The target is the PTS EIIA type-2 domain of the fructose-specific EIIABC component from Mycoplasma pneumoniae. The site, approached here by an antibody Fv, spans two helices and nearby loops.

Target: PLLSAELFFNWTAKDFKDKTSFLKQACRVLQDKNCIKEEQIALTALKEREAQITTGIMSKLALPHMQSATVLKPFVAVFKVNNVDWQSLDNQPVKLIFLIGVPKDQGNLHLEFISQFSKLMLQDEFANKVPNIRSFNGLINLIDSF

Starting antibody: VH: QVQLQESGPGLVKPSETLSLTCTVSGFSLSSYAGHWVRQAPGKGLEWLGVIAYYGQTLYNTPFTSRLTISVDTSKNQFSLKLSSVTAADTAVYYCARLHSFAFDHWGQGTLVTVSS VL: EIVLTQSPDFQSVTPKEKVTITCRASQSSGLLIHWYQQKPDQSPKLLIKHDSKLASGIPSRFSGSGSGTDFTLTINSLEAEDAATYYCQQNFFTLSTFGQGTKLEIK

Numbering is sequential along each chain. Antibody residues are marked heavy or light, and unmarked residues are the target's. All structures and outcomes here are computed, and none has been tested experimentally.

## Round 1

Heavy Ser31 grazes Leu89 and Asp90, light Ser29 rests on Leu111, and light Phe93 nestles among Thr55, Ile57, Leu63, His65 and Ile114. Does changing heavy serine 31 to asparagine, light serine 29 to alanine and light phenylalanine 93 to leucine improve or worsen binding?

Prediction: It worsens binding, so the start remains the working design. Light Leu93 reaches Arg49 but leaves Thr55, Leu63 and Ile114, perhaps outweighing new backbone hydrogen bonds to Ser115 and Asn108.

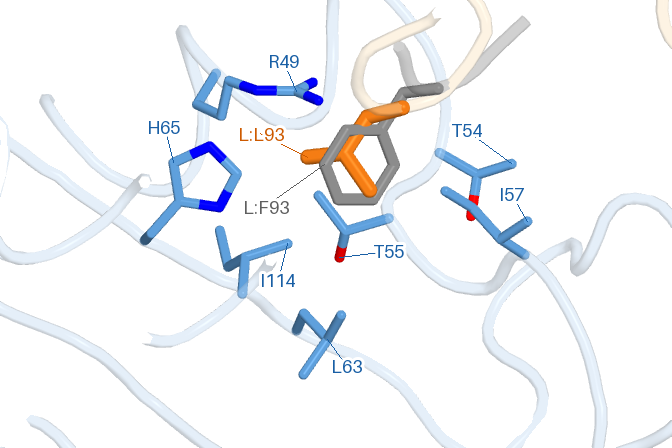
Light phenylalanine 93 (gray) to leucine (orange), with target residues including Ile57, His65 and Ile114 (blue). Throughout, dashed lines are the polar contacts of just the one model drawn; the text follows the consensus of the predictions, so the two can differ.

## Round 2

Light Phe92 covers Leu111 and Ile114. What happens to affinity when light phenylalanine 92 to leucine joins light serine 29 to alanine and light phenylalanine 93 to leucine?

Prediction: Affinity holds about steady, and nothing is kept. The two leucines share Leu111 and Ile114, suggesting that this hydrophobic patch needs no aromatic ring.

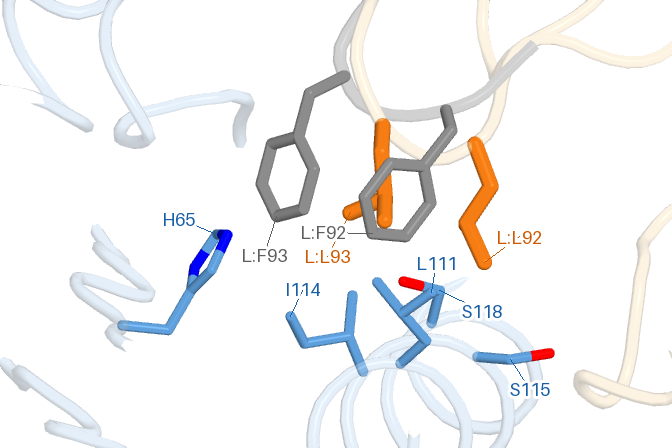
Light phenylalanines 92 and 93 to leucine near Leu111 and Ile114, with the old binder overlaid on the new pose.

## Round 3

Heavy Ser30 brushes Asp90 and Asn91, while light His50 meets Leu122. Would changing heavy serine 30 to aspartate, light histidine 50 to valine and light phenylalanine 93 to tyrosine loosen the grip?

Prediction: No, the grip stays much the same, and the working design stands. Tyrosine preserves most ring contacts and valine still covers Leu122, so both seem adequate substitutes.

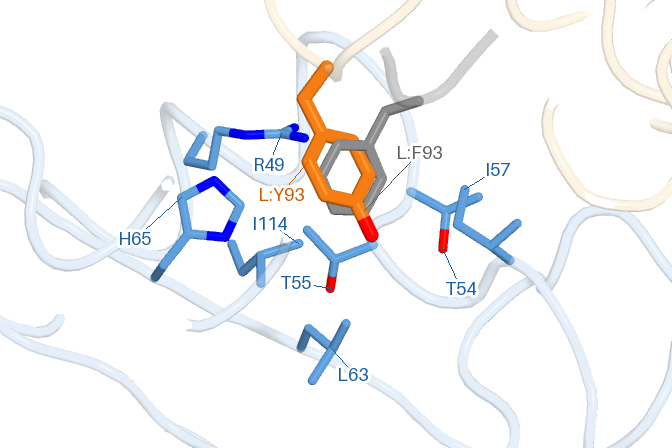
Light phenylalanine 93 to tyrosine, near Arg49, Ile57 and His65.

## Round 4

Heavy Tyr53 hydrogen-bonds to Asn91, and light Leu32 lies against Lys119 and Leu122. Does changing heavy tyrosine 53 to asparagine and light leucine 32 to isoleucine help or hurt binding?

Prediction: It hurts greatly, and both are dropped. No reliable pose emerges. Losing the tyrosine is the more drastic chemical change, though the pair cannot be separated here.

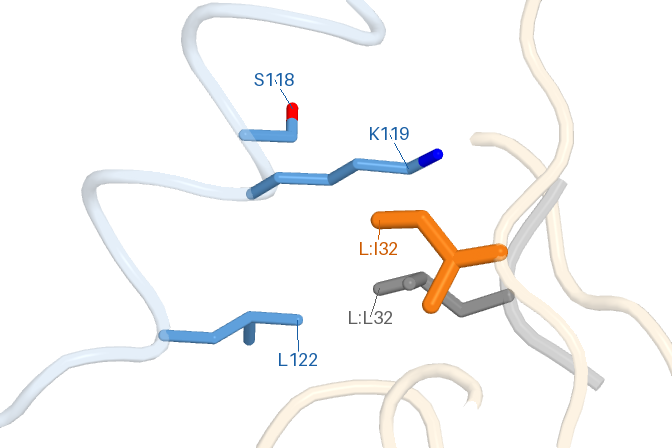
Light leucine 32 to isoleucine, near Ser118, Lys119 and Leu122.

## Round 5

Light Gly30 and light Leu31 skim Ser115. How does affinity respond to changing light glycine 30 to aspartate, light leucine 31 to proline and light phenylalanine 93 to leucine?

Prediction: Affinity falls, and the set is discarded. The aspartate forms a salt bridge with Lys119, but light Leu93 retains only Ile114. Lost packing or proline's rigidity may be responsible.

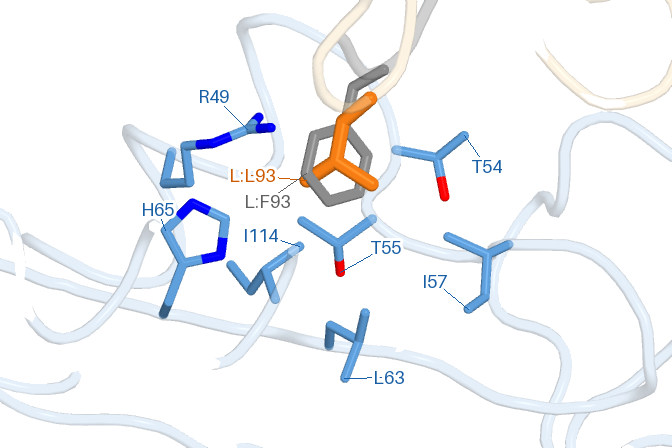
Light phenylalanine 93 to leucine, near Ile57, Leu63 and Ile114.

## Round 6

Heavy Ser100 has no lasting target contact. Would the grip weaken on changing heavy serine 100 to arginine, heavy serine 30 to threonine and light phenylalanine 92 to leucine?

Prediction: No, it tightens, and all three enter the working design. Arginine is long enough to lie along Leu122, hydrogen-bond to its backbone and pair with negatively charged Asp124. That plausibly helps, although no replacement is tested alone.

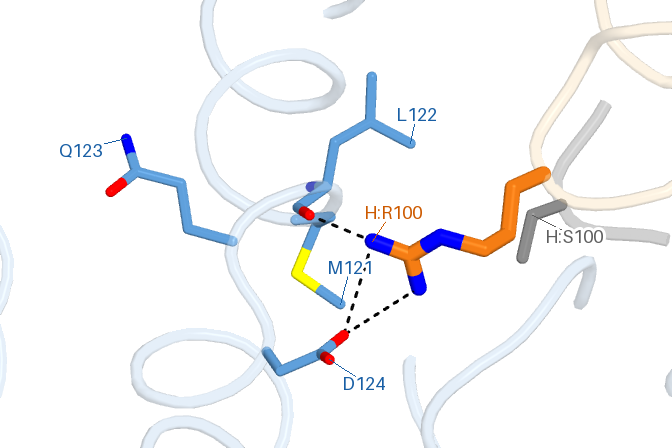
Heavy serine 100 to arginine, near Leu122 and Asp124.

## Round 7

Heavy Tyr54 hydrogen-bonds to the Gln87 backbone, and heavy Phe101 contacts Ile57, Met58, Ser118 and Leu122. Is binding better or worse after changing heavy tyrosine 54 to serine and heavy phenylalanine 101 to leucine?

Prediction: It is better, and both are kept. Heavy Leu101 holds Leu122 and heavy Tyr53 settles against Gln87, but contacts shrink overall and do not explain the gain.

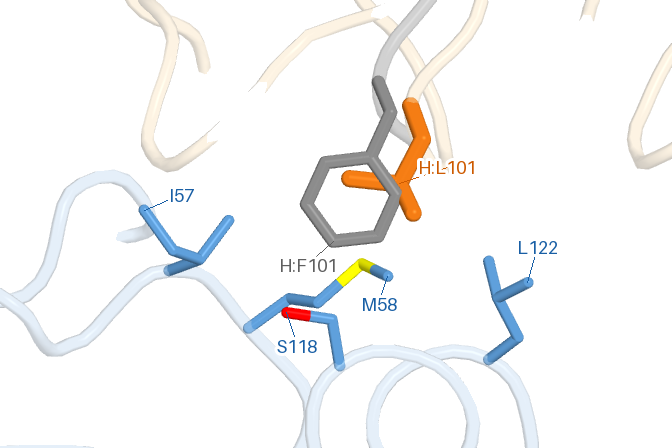
Heavy phenylalanine 101 to leucine, near Met58 and Leu122.

## Round 8

Heavy Thr30 and light Leu31 make glancing contacts, while light Phe93 occupies its pocket. Where does affinity go on changing heavy threonine 30 to arginine, light leucine 31 to threonine and light phenylalanine 93 to isoleucine?

Prediction: It stays roughly level, and none is adopted. Isoleucine keeps the pocket contacts except His65, apparently enough to stand in for the ring.

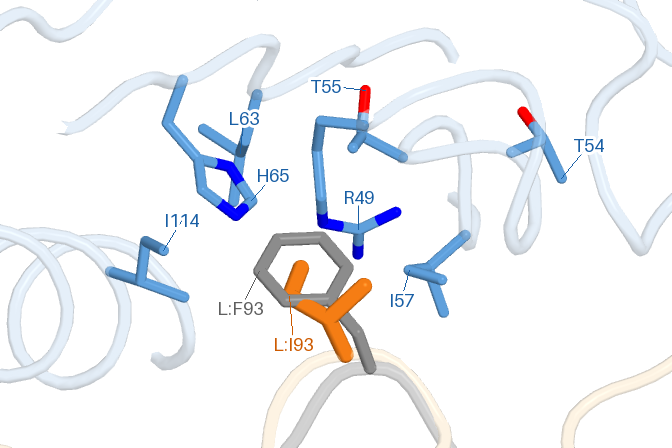
Light phenylalanine 93 to isoleucine, near Ile57, Leu63 and Ile114.

## Round 9

Light Gly30 brushes Ser115 and Lys119, and light Thr94 grazes Ile53 and Leu89. Would changing light glycine 30 to asparagine and light threonine 94 to glycine cost any grip?

Prediction: No, the grip is similar, and neither is kept. Asparagine leans on Ser115 and Lys119 while glycine loses contact, so the effects may cancel.

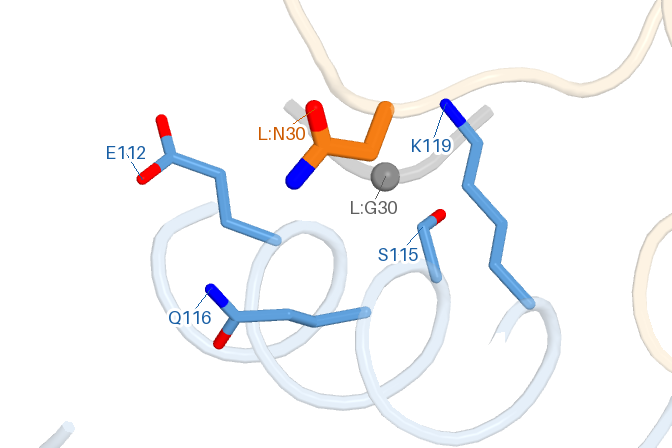
Light glycine 30 to asparagine, near Ser115 and Lys119.

## Round 10

Heavy Ser31 sits loosely by Asp90, as light Ser29 does by Ser115. Does changing heavy serine 31 to arginine, light serine 29 to alanine and light glycine 30 to asparagine improve or worsen binding?

Prediction: Neither, so the working design stands. Hydrogen bonds form with Asp90, Ser115 and Lys119, but may merely replace bonds to water.

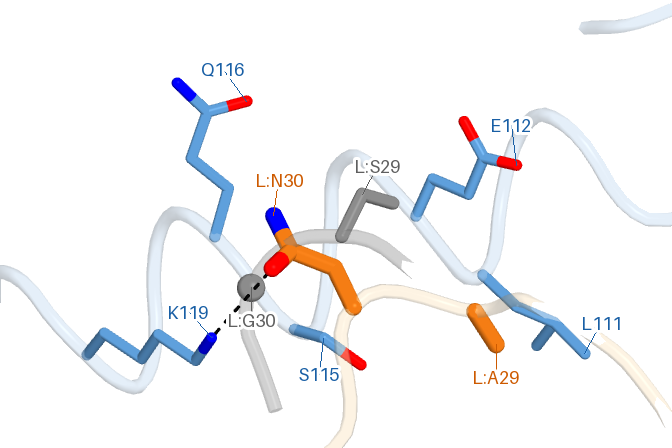
Light glycine 30 to asparagine and light serine 29 to alanine, near Glu112, Ser115 and Lys119.

## Round 11

Heavy Ala52 just reaches Leu89, and light Leu32 rests on Lys119 and Leu122. What happens to affinity on changing heavy alanine 52 to threonine, light serine 29 to alanine and light leucine 32 to isoleucine?

Prediction: Affinity rises, and all three carry forward. Threonine fits against Ile53 and Leu89, possibly filling a gap, while isoleucine meets Ser118 and Lys119. Its acceptance here points to the loss of heavy Tyr53 as round 4's likelier problem.

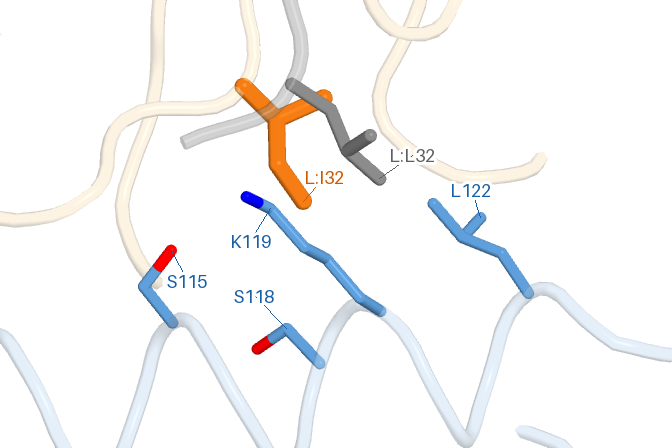
Light leucine 32 to isoleucine, near Ser118 and Lys119.

## Round 12

Heavy Ser31, heavy Ser54 and light Ala29 skim Asp90, Gln87 and Leu111, respectively. Would changing heavy serine 31 to arginine, heavy serine 54 to asparagine and light alanine 29 to serine loosen the grip?

Prediction: No, it hardly changes, and nothing is adopted. All three remain peripheral, which probably explains the tolerance.

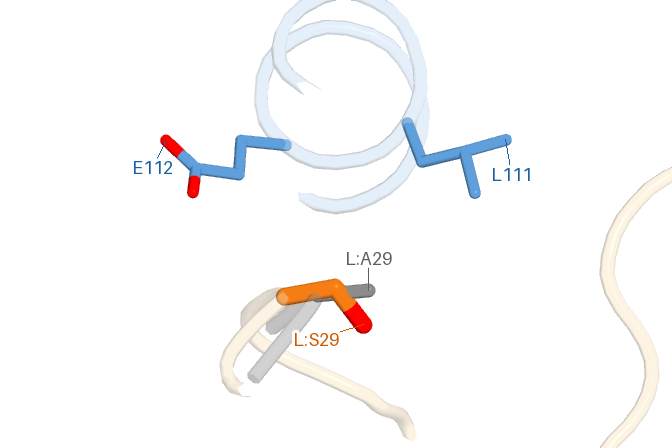
Light alanine 29 to serine, near Leu111 and Glu112.

## Round 13

Heavy Thr52 sits against Ile53 and Leu89, and heavy Thr57 brushes Gln52. Does changing heavy threonine 52 to tryptophan and heavy threonine 57 to asparagine help or hurt binding?

Prediction: It hurts severely, and both are rejected. The pose shifts, and heavy Tyr53 loses Gln87 and Asn91. Tryptophan is probably too bulky for this space.

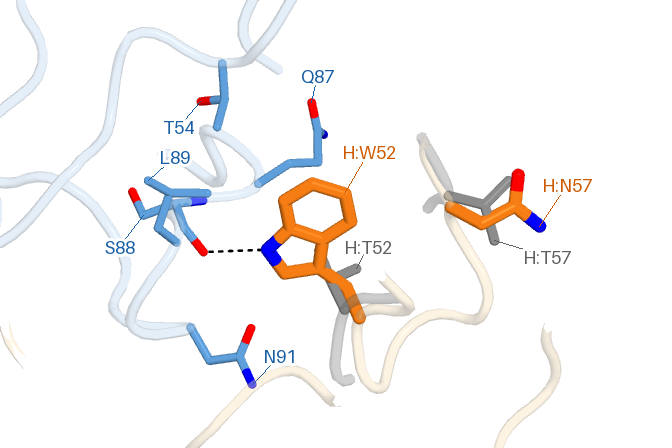
Heavy threonine 52 to tryptophan and heavy threonine 57 to asparagine near Ser88 and Leu89, with the old binder overlaid on the new pose.

## Round 14

Heavy Leu101 and light His50 contact Leu122, with light Ile32 against Ser118 and Lys119. How does affinity respond to changing heavy leucine 101 to aspartate, light isoleucine 32 to glutamate and light histidine 50 to threonine?

Prediction: Affinity falls sharply, and the set is dropped. There is no dependable pose to inspect, but burying negative charges around hydrophobic Leu122 is likely to be costly.

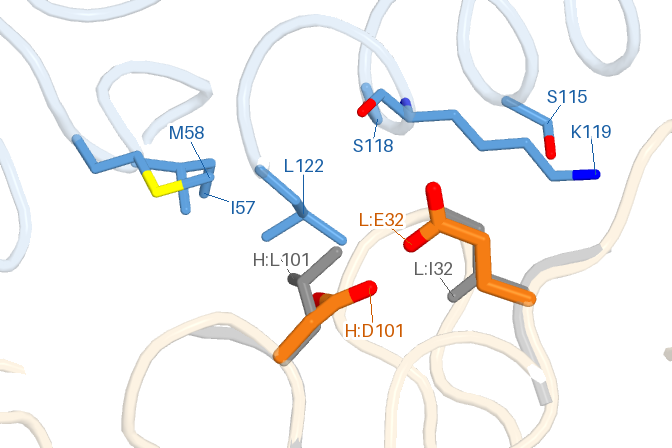
Light isoleucine 32 to glutamate and heavy leucine 101 to aspartate, near Met58, Lys119 and Leu122.

## Round 15

Heavy His99 lacks a stable contact, light Ala29 grazes Leu111, and the light Gly30 backbone bonds to Ser115. Would changing heavy histidine 99 to arginine, light alanine 29 to serine and light glycine 30 to asparagine weaken the grip?

Prediction: Yes, slightly, so none is kept. Asparagine bonds to Lys119, but the arginine finds no partner, and lost packing at Met58 and Leu111 may tip the balance.

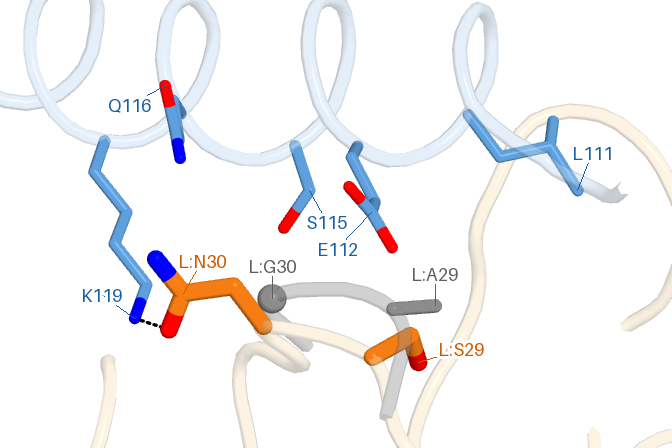
Light glycine 30 to asparagine and light alanine 29 to serine, near Leu111, Ser115 and Lys119.

## Round 16

Light Gly30 still bonds to Ser115, and light Phe93 touches Thr55, Ile57, Leu63 and Ile114. Does changing light glycine 30 to asparagine and light phenylalanine 93 to leucine improve or worsen binding?

Prediction: It improves binding slightly, and both are kept. Asparagine adds hydrogen bonds to Lys119, while light Leu93 joins light Leu92 over Leu111 and Ile114. Earlier sets containing either replacement bring no gain, so context seems to matter.

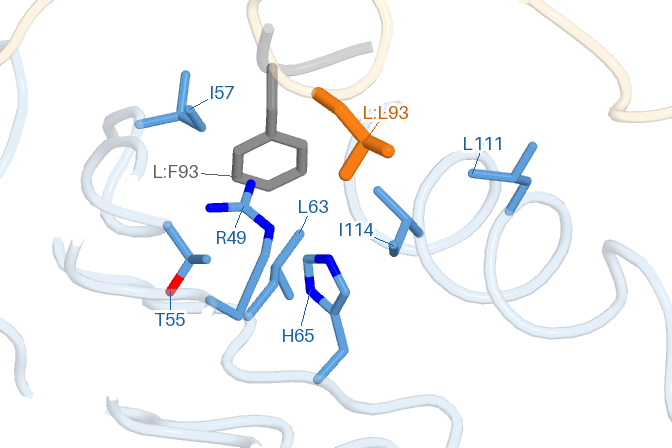
Light phenylalanine 93 to leucine, near Leu111 and Ile114.

## Round 17

Heavy Thr30 hydrogen-bonds to Asn91, and light Asn30 to Ser115 and Lys119. What happens to affinity on changing heavy threonine 30 to tyrosine and light asparagine 30 to threonine?

Prediction: Affinity holds about steady, and neither is adopted. The Asn91 bond uses the antibody's backbone and survives, while light Thr30 trades Lys119 for Glu112, seemingly an even exchange.

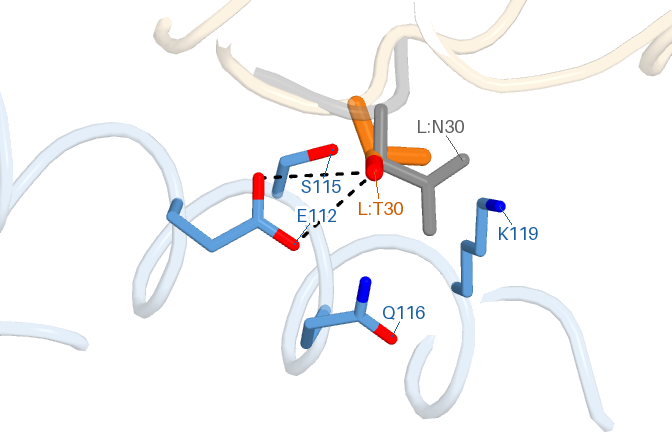
Light asparagine 30 to threonine, near Glu112, Ser115 and Lys119.

## What the predictions favor

The best design overall comes from round 16 and is predicted to bind far better than the start.

Final antibody: VH: QVQLQESGPGLVKPSETLSLTCTVSGFSLTSYAGHWVRQAPGKGLEWLGVITYSGQTLYNTPFTSRLTISVDTSKNQFSLKLSSVTAADTAVYYCARLHRLAFDHWGQGTLVTVSS VL: EIVLTQSPDFQSVTPKEKVTITCRASQSANLIIHWYQQKPDQSPKLLIKHDSKLASGIPSRFSGSGSGTDFTLTINSLEAEDAATYYCQQNLLTLSTFGQGTKLEIK

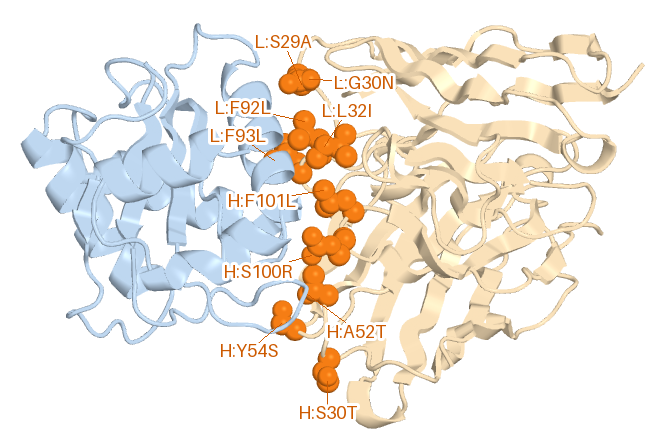
The final complex, with the target pale blue, the antibody pale orange and side chains that differ from the start as orange spheres.

Around Leu122, the predictions favor medium hydrophobic side chains at heavy 101 and light 32, with arginine at heavy 100 reaching Asp124. Along the same helix, leucines at light 92 and 93 cover Leu111 and Ile114, although light 93 tolerates other hydrophobic residues. Asparagine or threonine at light 30 supplies hydrogen bonds around Ser115.

On the loop side, they favor compact threonine at heavy 52 against Ile53 and Leu89, and tyrosine at heavy 53 against Gln87 and Asn91. Heavy Gln56 and heavy Leu58 also contact Ile53, but are never varied.

Since the replacements come in groups, each preference is an inference. The predictions argue most strongly against bulk at heavy 52, losing the tyrosine at heavy 53, and acidic side chains around Leu122.